The target was a four-helix bundle protein from Clostridia. Its site was a helical surface rich in charged side chains, and the binder was an antibody Fv with a heavy chain (HC) and a light chain (LC), each numbered sequentially. Every structure and binding effect here, however plausible, was computed rather than measured.

Target sequence: MKPSPLRDKSASFAKSIILATRAMRENHIESALTNQLLRCGTSVGANIHEAQFAQGGRDFVAKLDISLKECNECEYWLNLLKETDSIAESDYKDLMNQCTELRRMLLSSINTMKSKDSQ

Starting binder: VH: QVQLKESGPGLVAPSQSLSITCTVSGFSLTDYFVHWVRQPPGKGLEWLGVIFASGLPFYNSALMSRLSINRDNSKSQVFLKLNSLQTDDTAIYYCARESEPQLVGLAYWGQGTLVTVSA VL: DIQMTQSPASLSASVGETVTITCRASENIYNELAWYQHKQGKSPQLLVYNANNLAEGVPSRFSGSGSGTQFSLKINSLQPEDFGSYYCQHLGAGPSTFGGGTKLEIK

Backbone model:
């Protein structure tokens, strides 16, 4: 398995999401809300993983674009959960930092792949 | 109280390497992103890069071949290294901390350190 | 990478006047824009975050507006302490970029 900052960071993000949503459930936060964050948070890494098996540059970019959209959804749920006091402040800060890092890296990787494909 | 302070060499010869240290206090490097920004004489501000809370660096695309950003969390220090110096690398160099996760901006700045690159 | 085109490059105005500085992004950056004041010999100071929110301690005569690709910083009733340089910055997805700056001189 080759090192990949996107894979490593998205795996760490997924783990952090899982742990944070467990803590929210222990604090009686609605499973419908925690499931939304869990789905988008783990989908970031799932689509980055799928990109490793892409059938060319356009397929690779398409998978990373999906991950980018999932990062944007994660930010939506994280902000809503913070505004409703549904997530611990330390978990919110950690998850938002990780999500922001991934979002910045995803666009850079997409742009790099596009420039390799263009003439 | 959040503070950042740059410490650099002052004068450096062309073709050599620049090393600047940003010493921070009032926050943990594992909780916030720290940026490097420079201003050449008579010119505007130029973003150089960031080190994320995770410790992963992310660079200005034009400078990434010469630039590295690292940190030592136990010393509360962030390091900038710029290789293969040219006279147009003369600038005031700043480190700055990002605002809270959802607030877009660099809220805290060091005082800056002047680095002159000349023969 | 996203390019920020800032205008005007320089501006002269009298105390009490209202001025507007603009920034245009090369692509949609939503509200991921900040404004800074930078006086000679000092560090930049954050004026506006998220396009239209004043930073702590910034006088209410400053205001930011815009979204997408067009942004403005407005300074009402200029004071002597307002002269200096102003910069916009995109800080969001991808590498960050500053606008070219606007030098505000008071006459």
């Amino acid at each position: 398995m080759k090192p990949s900052p996107l894979r490593d960071k998205s795996a760490s993000f997924a783990k952090s999401i899982i742990l944070a949503t467990r803590a929210m459930r222990e604090n009686h936060i609605e499973s419908a809300l925690t499931n939304q964050l869990l789905r988008c948070g783990t989908s970031v890494g799932a689509n980055i993983h799928e990109a490793q098996f892409a059938q060319g540059g356009r397929d690779f970019v398409a998978k990373l674009d999906i991950s980018l959209k999932e990062c944007n959804e994660c930010e939506y749920w994280l902000n809503l959960l913070k505004e409703t006091d549904s997530i611990a402040e330390s978990d919110y800060k950690d998850l938002m930092n990780q999500c922001t890092e991934l979002r910045r890296m995803l666009l850079s990787s997409i742009n790099t792949m596009k420039s390799k494909d263009s003439q | 109280q959040v503070q950042l302070k740059e410490s650099g060499p002052g004068l450096v010869a062309p073709s050599q390497s620049l090393s600047i240290t940003c010493t921070v206090s009032g926050f943990s490097l594992t909780d916030y992103f720290v940026h490097w920004v420079r201003q050449p004489p008579g010119k505007g501000l130029e973003w150089l890069g960031v080190i994320f809370a995770s410790g992963l660096p992310f660079y200005n695309s034009a400078l990434m071949s010469r630039l590295s950003i690292n940190r030592d969390n136990s010393k509360s220090q962030v390091f900038l290294k710029l290789n293969s110096l040219q006279t147009d690398d003369t600038a005031i160099y700043y480190c700055a901390r990002e605002s809270e996760p959802q607030l877009v901006g660099l809220a805290y700045w060091g005082q800056g350190t002047l680095v002159t690159v000349s023969a | 990478d996203i390019q920020m085109t800032q205008s005007p490059a320089s501006l002269s105005a009298s105390v009490g006047e209202t001025v507007t500085i603009t920034c245009r992004a090369s692509e949609n950056i939503y509200n991921e824009l900040a404004w800074y004041q930078h006086k000679q010999g000092k560090s930049p100071q954050l004026l506006v975050y998220n396009a239209n929110n004043l930073a702590e301690g910034v006088p209410s005569r400053f205001s930011g507006s815009g979204s997408g690709t067009q942004f403005s910083l407005k300074i009402n009733s200029l004071q002597p302490e307002d002269f200096g340089s102003y910069y916009c910055q995109h800080l969001g997805a991808g590498p960050s970029t500053f606008g070219g700056g606007t030098k505000l001189e008071i006459k």

The first variant changed HC phenylalanine 52 to serine and LC alanine 93 to serine. Phe52 had rested against the target's Glu101 and Arg104, and Ala93 against its Leu107. According to the prediction, these swaps made the binder far worse at holding the target. Ser52 hydrogen-bonded to Glu101, and Ser93 to Arg103. The lost nonpolar contacts may have outweighed these bonds, but neither swap could be singled out.

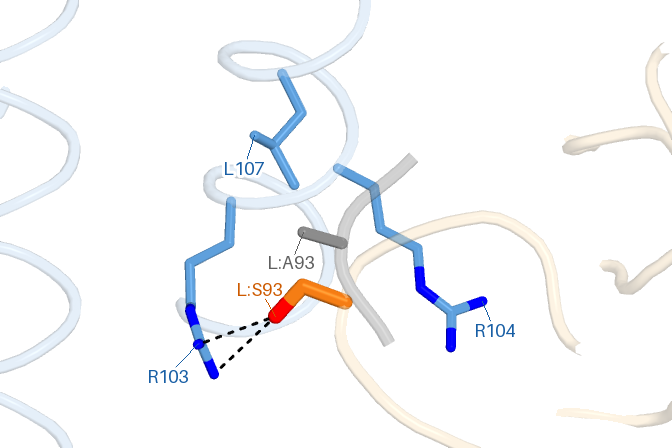
LC alanine 93 to serine beside target Arg103, Arg104 and Leu107, with the old side chain gray, the new one orange and the target's residues blue. These views use one predicted model apiece and draw its polar contacts as dashes; the text follows the consensus of the predictions, so the two can differ.

Again from the start, HC phenylalanine 58 went to methionine and LC leucine 91 to tryptophan. The old residues had touched target Ser108 and Arg104, respectively. The resulting complex was likely tighter, and both swaps were carried forward. Both new residues lay against Arg104, and Trp91 added a backbone hydrogen bond to it. Arginine has a hydrocarbon stem and a flat head, so covering it with nonpolar groups plausibly helped.

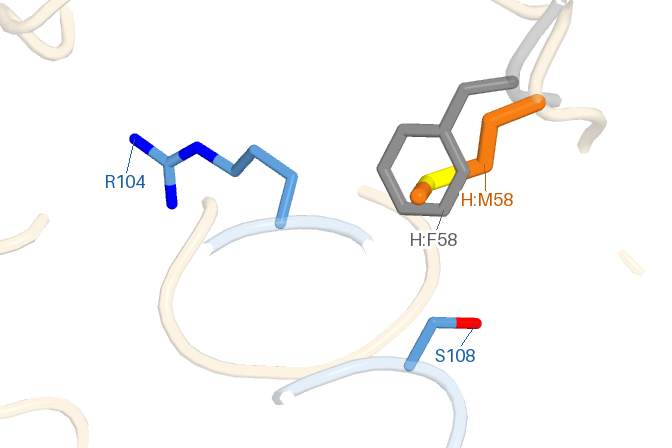
HC phenylalanine 58 to methionine, with target Arg104 and Ser108.

Next came HC proline 101 to histidine and LC glutamate 32 to tyrosine. Pro101 had only grazed target Lys93, Asn97 and Thr100, while Glu32 had formed salt bridges with Arg103 and Arg104. The predicted bond with the target was much weaker than in the best design so far. His101 hydrogen-bonded to Asn97 and Tyr32 to Arg103, but both salt bridges vanished, as did one between HC Glu100 and target Lys93. Neutral hydrogen bonds were probably poor substitutes for paired charges.

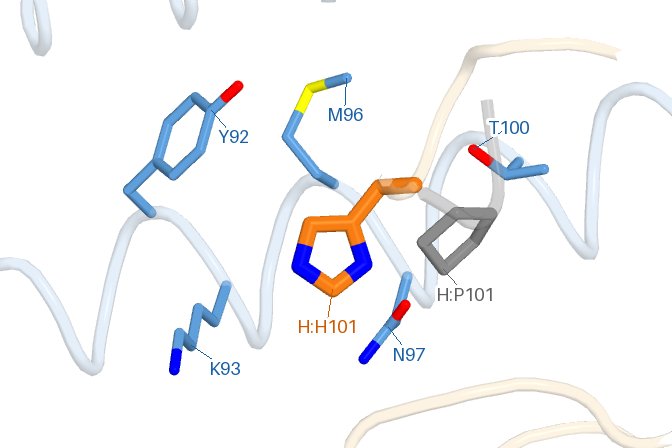
HC proline 101 to histidine, with target Lys93, Asn97 and Thr100.

HC phenylalanine 52 to serine was then paired with LC tyrosine 30 to arginine. Phe52 had still leaned on target Glu101 and Arg104, and Tyr30 had made no steady contact. The pair was predicted to improve the binder's hold and was kept. Ser52 again hydrogen-bonded to Glu101. Arg30 gained a hydrogen bond to Asn72 and a salt bridge with Glu75, perhaps enough to offset the like charge of nearby Arg103. Since Ser52 had now appeared in both a loss and a gain, its effect seemed to depend on the accompanying residues.

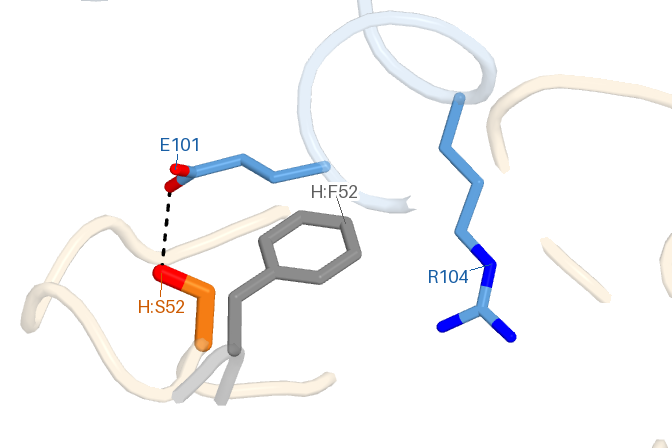
HC phenylalanine 52 to serine, with target Glu101 and Arg104.

Another variant took HC glutamine 102 to leucine and LC glycine 92 to leucine. Gln102 had hydrogen-bonded to target Asn79 and touched Met96, while Gly92 had just brushed Leu107. The complex was likely far looser than with the best design so far. No reliable binding arrangement emerged, so there were no new contacts to read. Leucine could not have supplied the glutamine's hydrogen bond, and it may have crowded the loop at position 92.

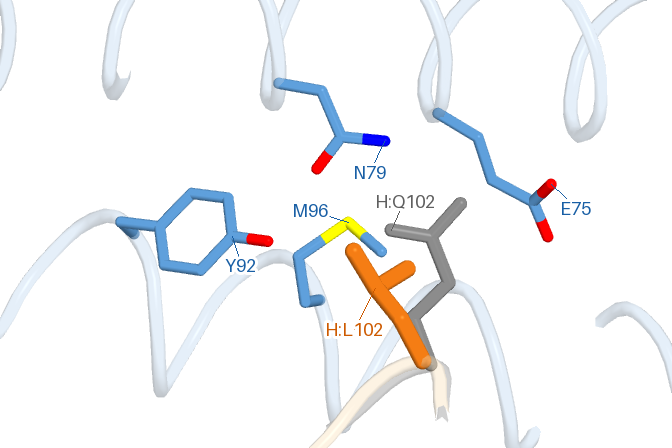
HC glutamine 102 to leucine, laid onto the earlier design's pose, with target Asn79 and Met96.

HC tyrosine 32 to tryptophan came with HC methionine 58 to glutamine. Tyr32 had hydrogen-bonded to target Lys93, and Met58 had lain against Arg104. The modelled bond with the target was much weaker. Trp32 only skimmed Lys93, Gln58 hardly reached Ser108, and HC Glu100 lost its salt bridge. The likely cost was the loss of both polar links to Lys93, along with nonpolar cover for Arg104.

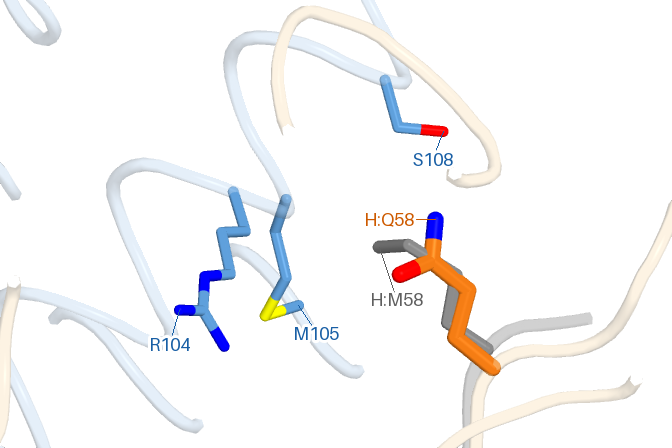
HC methionine 58 to glutamine, with target Arg104, Met105 and Ser108.

HC phenylalanine 33 to methionine was tried with HC proline 101 to histidine. Phe33 had spanned target Asn97, Thr100 and Glu101, and Pro101 had now settled against Lys93 and Met96. By prediction, the swaps left the binder far worse at holding the target. Its placement was uncertain. Both removed rigid rings, which may have shaped the binder to fit the helix.

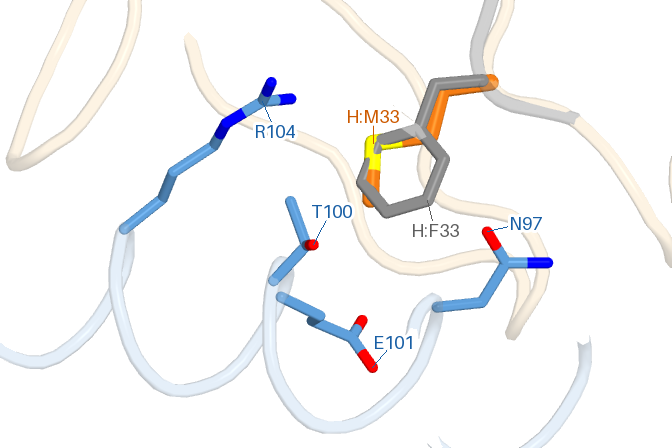
HC phenylalanine 33 to methionine, laid onto the earlier design's pose, with target Asn97, Thr100 and Glu101.

The next swaps were HC methionine 58 to tyrosine and HC glutamine 102 to glutamate. Met58 had contacted target Arg104, and Gln102 had met Asn79 and Met96. The complex was likely much looser, and no dependable pose was found. Glutamate may have been repelled by the target's nearby Glu75, or tyrosine may have fitted less readily than flexible methionine.

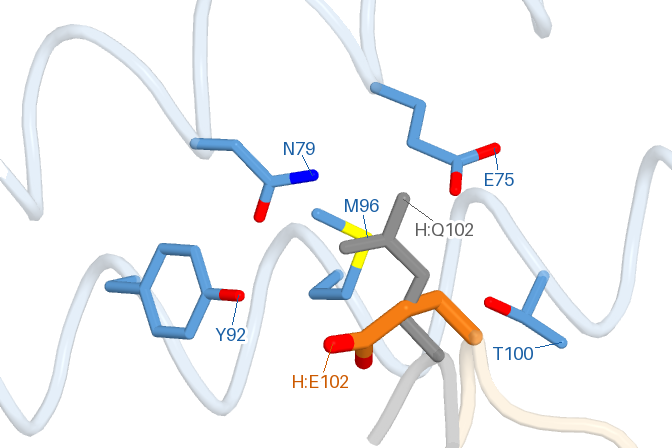
HC glutamine 102 to glutamate, with target Glu75, Asn79 and Met96.

HC proline 101 to arginine was combined with LC tryptophan 91 to aspartate. The proline had touched target Lys93 and Met96, and the tryptophan Arg104. The computed bond was far weaker than in the best design so far. With no trustworthy pose, the cause was unclear. Arginine may have been unwelcome beside Lys93, while aspartate, though opposite in charge to Arg104, offered it little nonpolar surface.

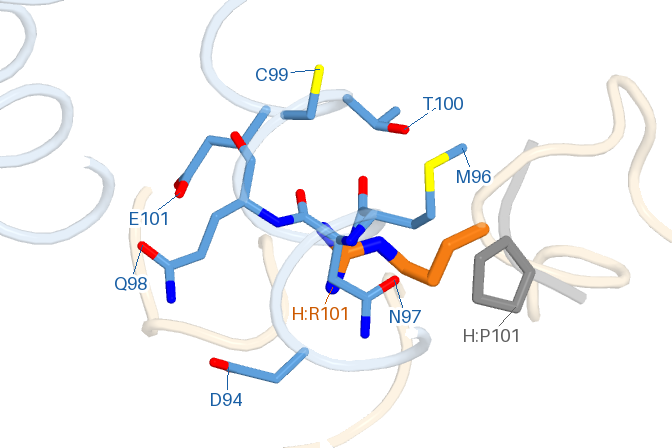
HC proline 101 to arginine, laid onto the earlier design's pose, with target Met96, Asn97 and Thr100.

A further variant changed HC phenylalanine 33 to tyrosine and LC arginine 30 to serine. Phe33 had covered target Asn97, Thr100 and Glu101, and Arg30 had bonded to Asn72 and Glu75 near Arg103. The prediction showed a much poorer hold, with no well-defined complex. Serine was too short and lacked the charge to replace the arginine, and the added hydroxyl at position 33 may have lacked room.

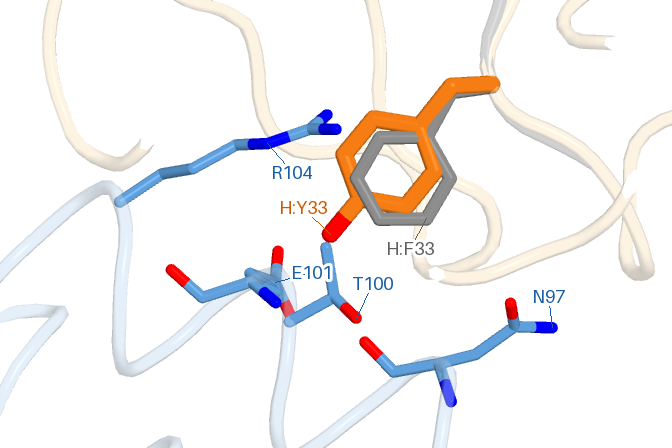
HC phenylalanine 33 to tyrosine, laid onto the earlier design's pose, with target Asn97, Thr100 and Glu101.

LC glutamate 32 to aspartate was then tried with LC tryptophan 91 to leucine, its starting residue. Glu32 had formed a salt bridge with target Arg103, and Trp91 had rested on Arg104. This complex was likely tighter, and the variant became the best design so far. Asp32 and Leu91 kept those contacts. Arg103 also gained a backbone hydrogen bond from LC Gly92 and packing from LC Arg30, although HC Gln102 lost its bond to Asn79. The smaller side chains may have let the LC settle closer around Arg103, and tryptophan was evidently dispensable.

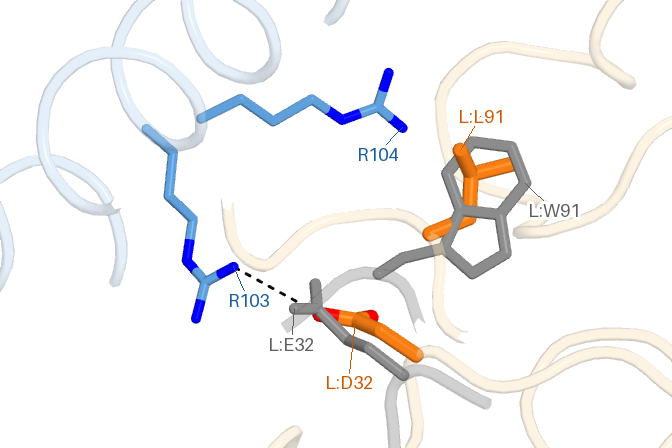
LC glutamate 32 to aspartate and LC tryptophan 91 to leucine, with target Arg103 and Arg104.

On that design, HC leucine 56 went to serine and LC proline 95 to glutamate. Leu56 had nestled among target Pro5, Lys9, Glu101 and Met105, while Pro95 had scarcely touched Ser108. The predicted bond was about as strong as before, and the swaps were not kept. Ser56 hydrogen-bonded to Lys9, perhaps compensating for the lost packing, and Glu95 found no steady partner.

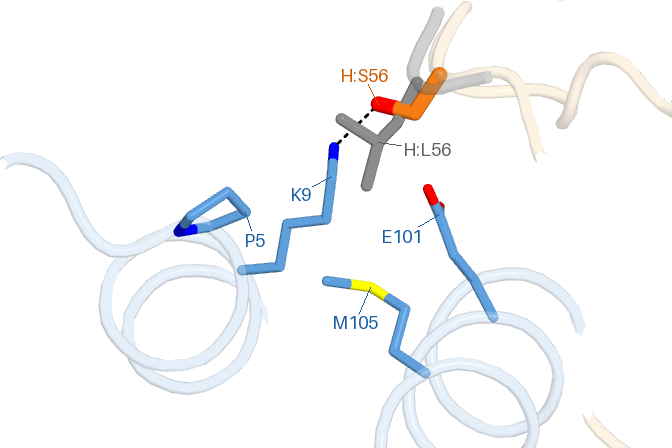
HC leucine 56 to serine, with target Pro5, Lys9, Glu101 and Met105.

HC leucine 56 to tyrosine followed, with LC arginine 30 to tyrosine. Leu56 had filled the same patch, and Arg30 had engaged target Asn72, Glu75 and Arg103. According to the prediction, the binder held the target far less well. Tyr56 still touched Pro5, Lys9 and Met105, but Tyr30 made only glancing contact with Leu68, Arg103 and Leu107. Losing the arginine's bonds was a likely cause, though HC Met58 also came away from Arg104 and Met105, possibly displaced by the larger Tyr56.

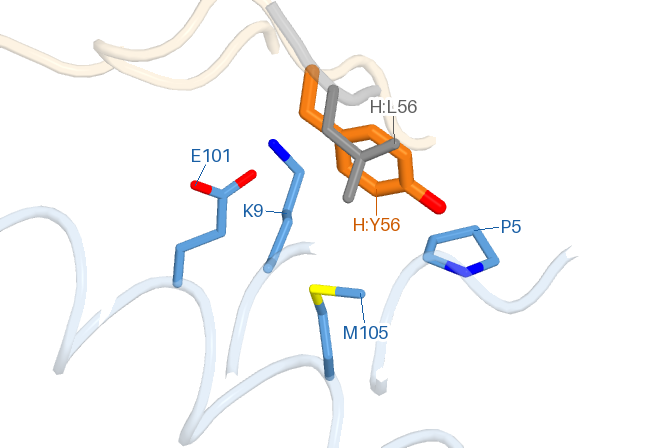
HC leucine 56 to tyrosine, with target Pro5, Lys9, Glu101 and Met105.

HC proline 101 to arginine was next paired with LC arginine 30 to glutamate. Pro101 had leaned on target Lys93, and Arg30 had held Asn72 and Glu75 while touching Arg103. The complex was likely far looser, and the binder could not be placed with confidence. Each swap would have brought like charges together, Arg101 with Lys93 and Glu30 with Glu75.

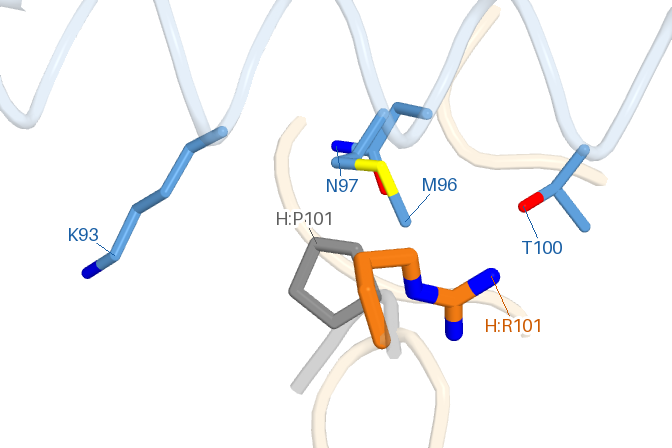
HC proline 101 to arginine, with target Lys93, Met96, Asn97 and Thr100.

HC glutamate 98 to glutamine was tested with HC proline 101 to threonine. Glu98 had formed a salt bridge with target Arg104, and Pro101 had contacted Lys93. The modelled bond was much weaker, and no reliable pose emerged. Glutamine kept the shape but removed the charge, and threonine may have loosened the loop. Every variant replacing Pro101 had fared badly, though always alongside another swap.

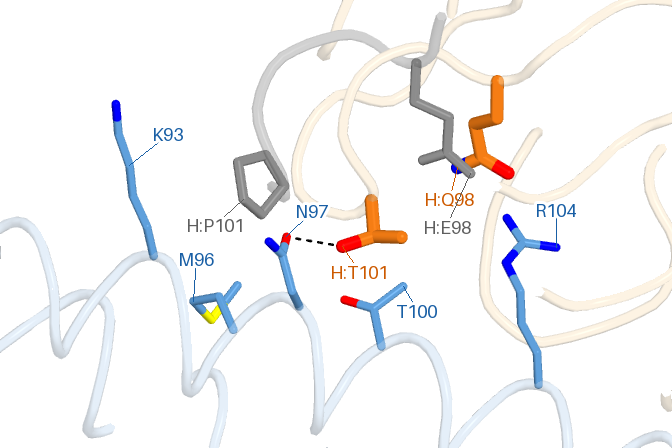
HC glutamate 98 to glutamine and HC proline 101 to threonine, with target Lys93 and Arg104.

The best design overall carried HC Ser52, HC Met58, LC Arg30 and LC Asp32 in place of the starting residues. It was predicted to bind far better than the start, with a confidently modelled interface.

Its sequence: VH: QVQLKESGPGLVAPSQSLSITCTVSGFSLTDYFVHWVRQPPGKGLEWLGVISASGLPMYNSALMSRLSINRDNSKSQVFLKLNSLQTDDTAIYYCARESEPQLVGLAYWGQGTLVTVSA VL: DIQMTQSPASLSASVGETVTITCRASENIRNDLAWYQHKQGKSPQLLVYNANNLAEGVPSRFSGSGSGTQFSLKINSLQPEDFGSYYCQHLGAGPSTFGGGTKLEIK

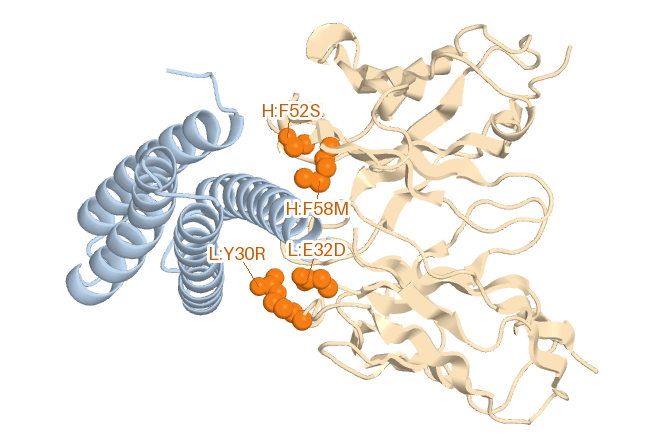
The whole final complex, with the target pale blue, the binder pale orange and side chains differing from the start shown as orange spheres.

The predictions favored a binder that matched this target's charges: acids at HC 98, HC 100 and LC 32 for Arg104, Lys93 and Arg103, and arginine at LC 30 for Glu75 and Asn72. They also favored nonpolar cover, with HC Met58 and LC Leu91 on Arg104, HC Phe33 across Asn97, Thr100 and Glu101, and HC Pro101 against Lys93. Small hydroxyl side chains at HC 52 and 54 suited Glu101, and HC Gln102 supplied a neutral hydrogen bond to Tyr92. HC 56 accepted leucine or serine.

The changes to avoid, by these predictions, were removing salt bridges, replacing HC Phe33, Pro101 or Gln102, and adding bulk at HC 56 or LC 92. Because every variant carried two swaps, these preferences remained inferences from pairs.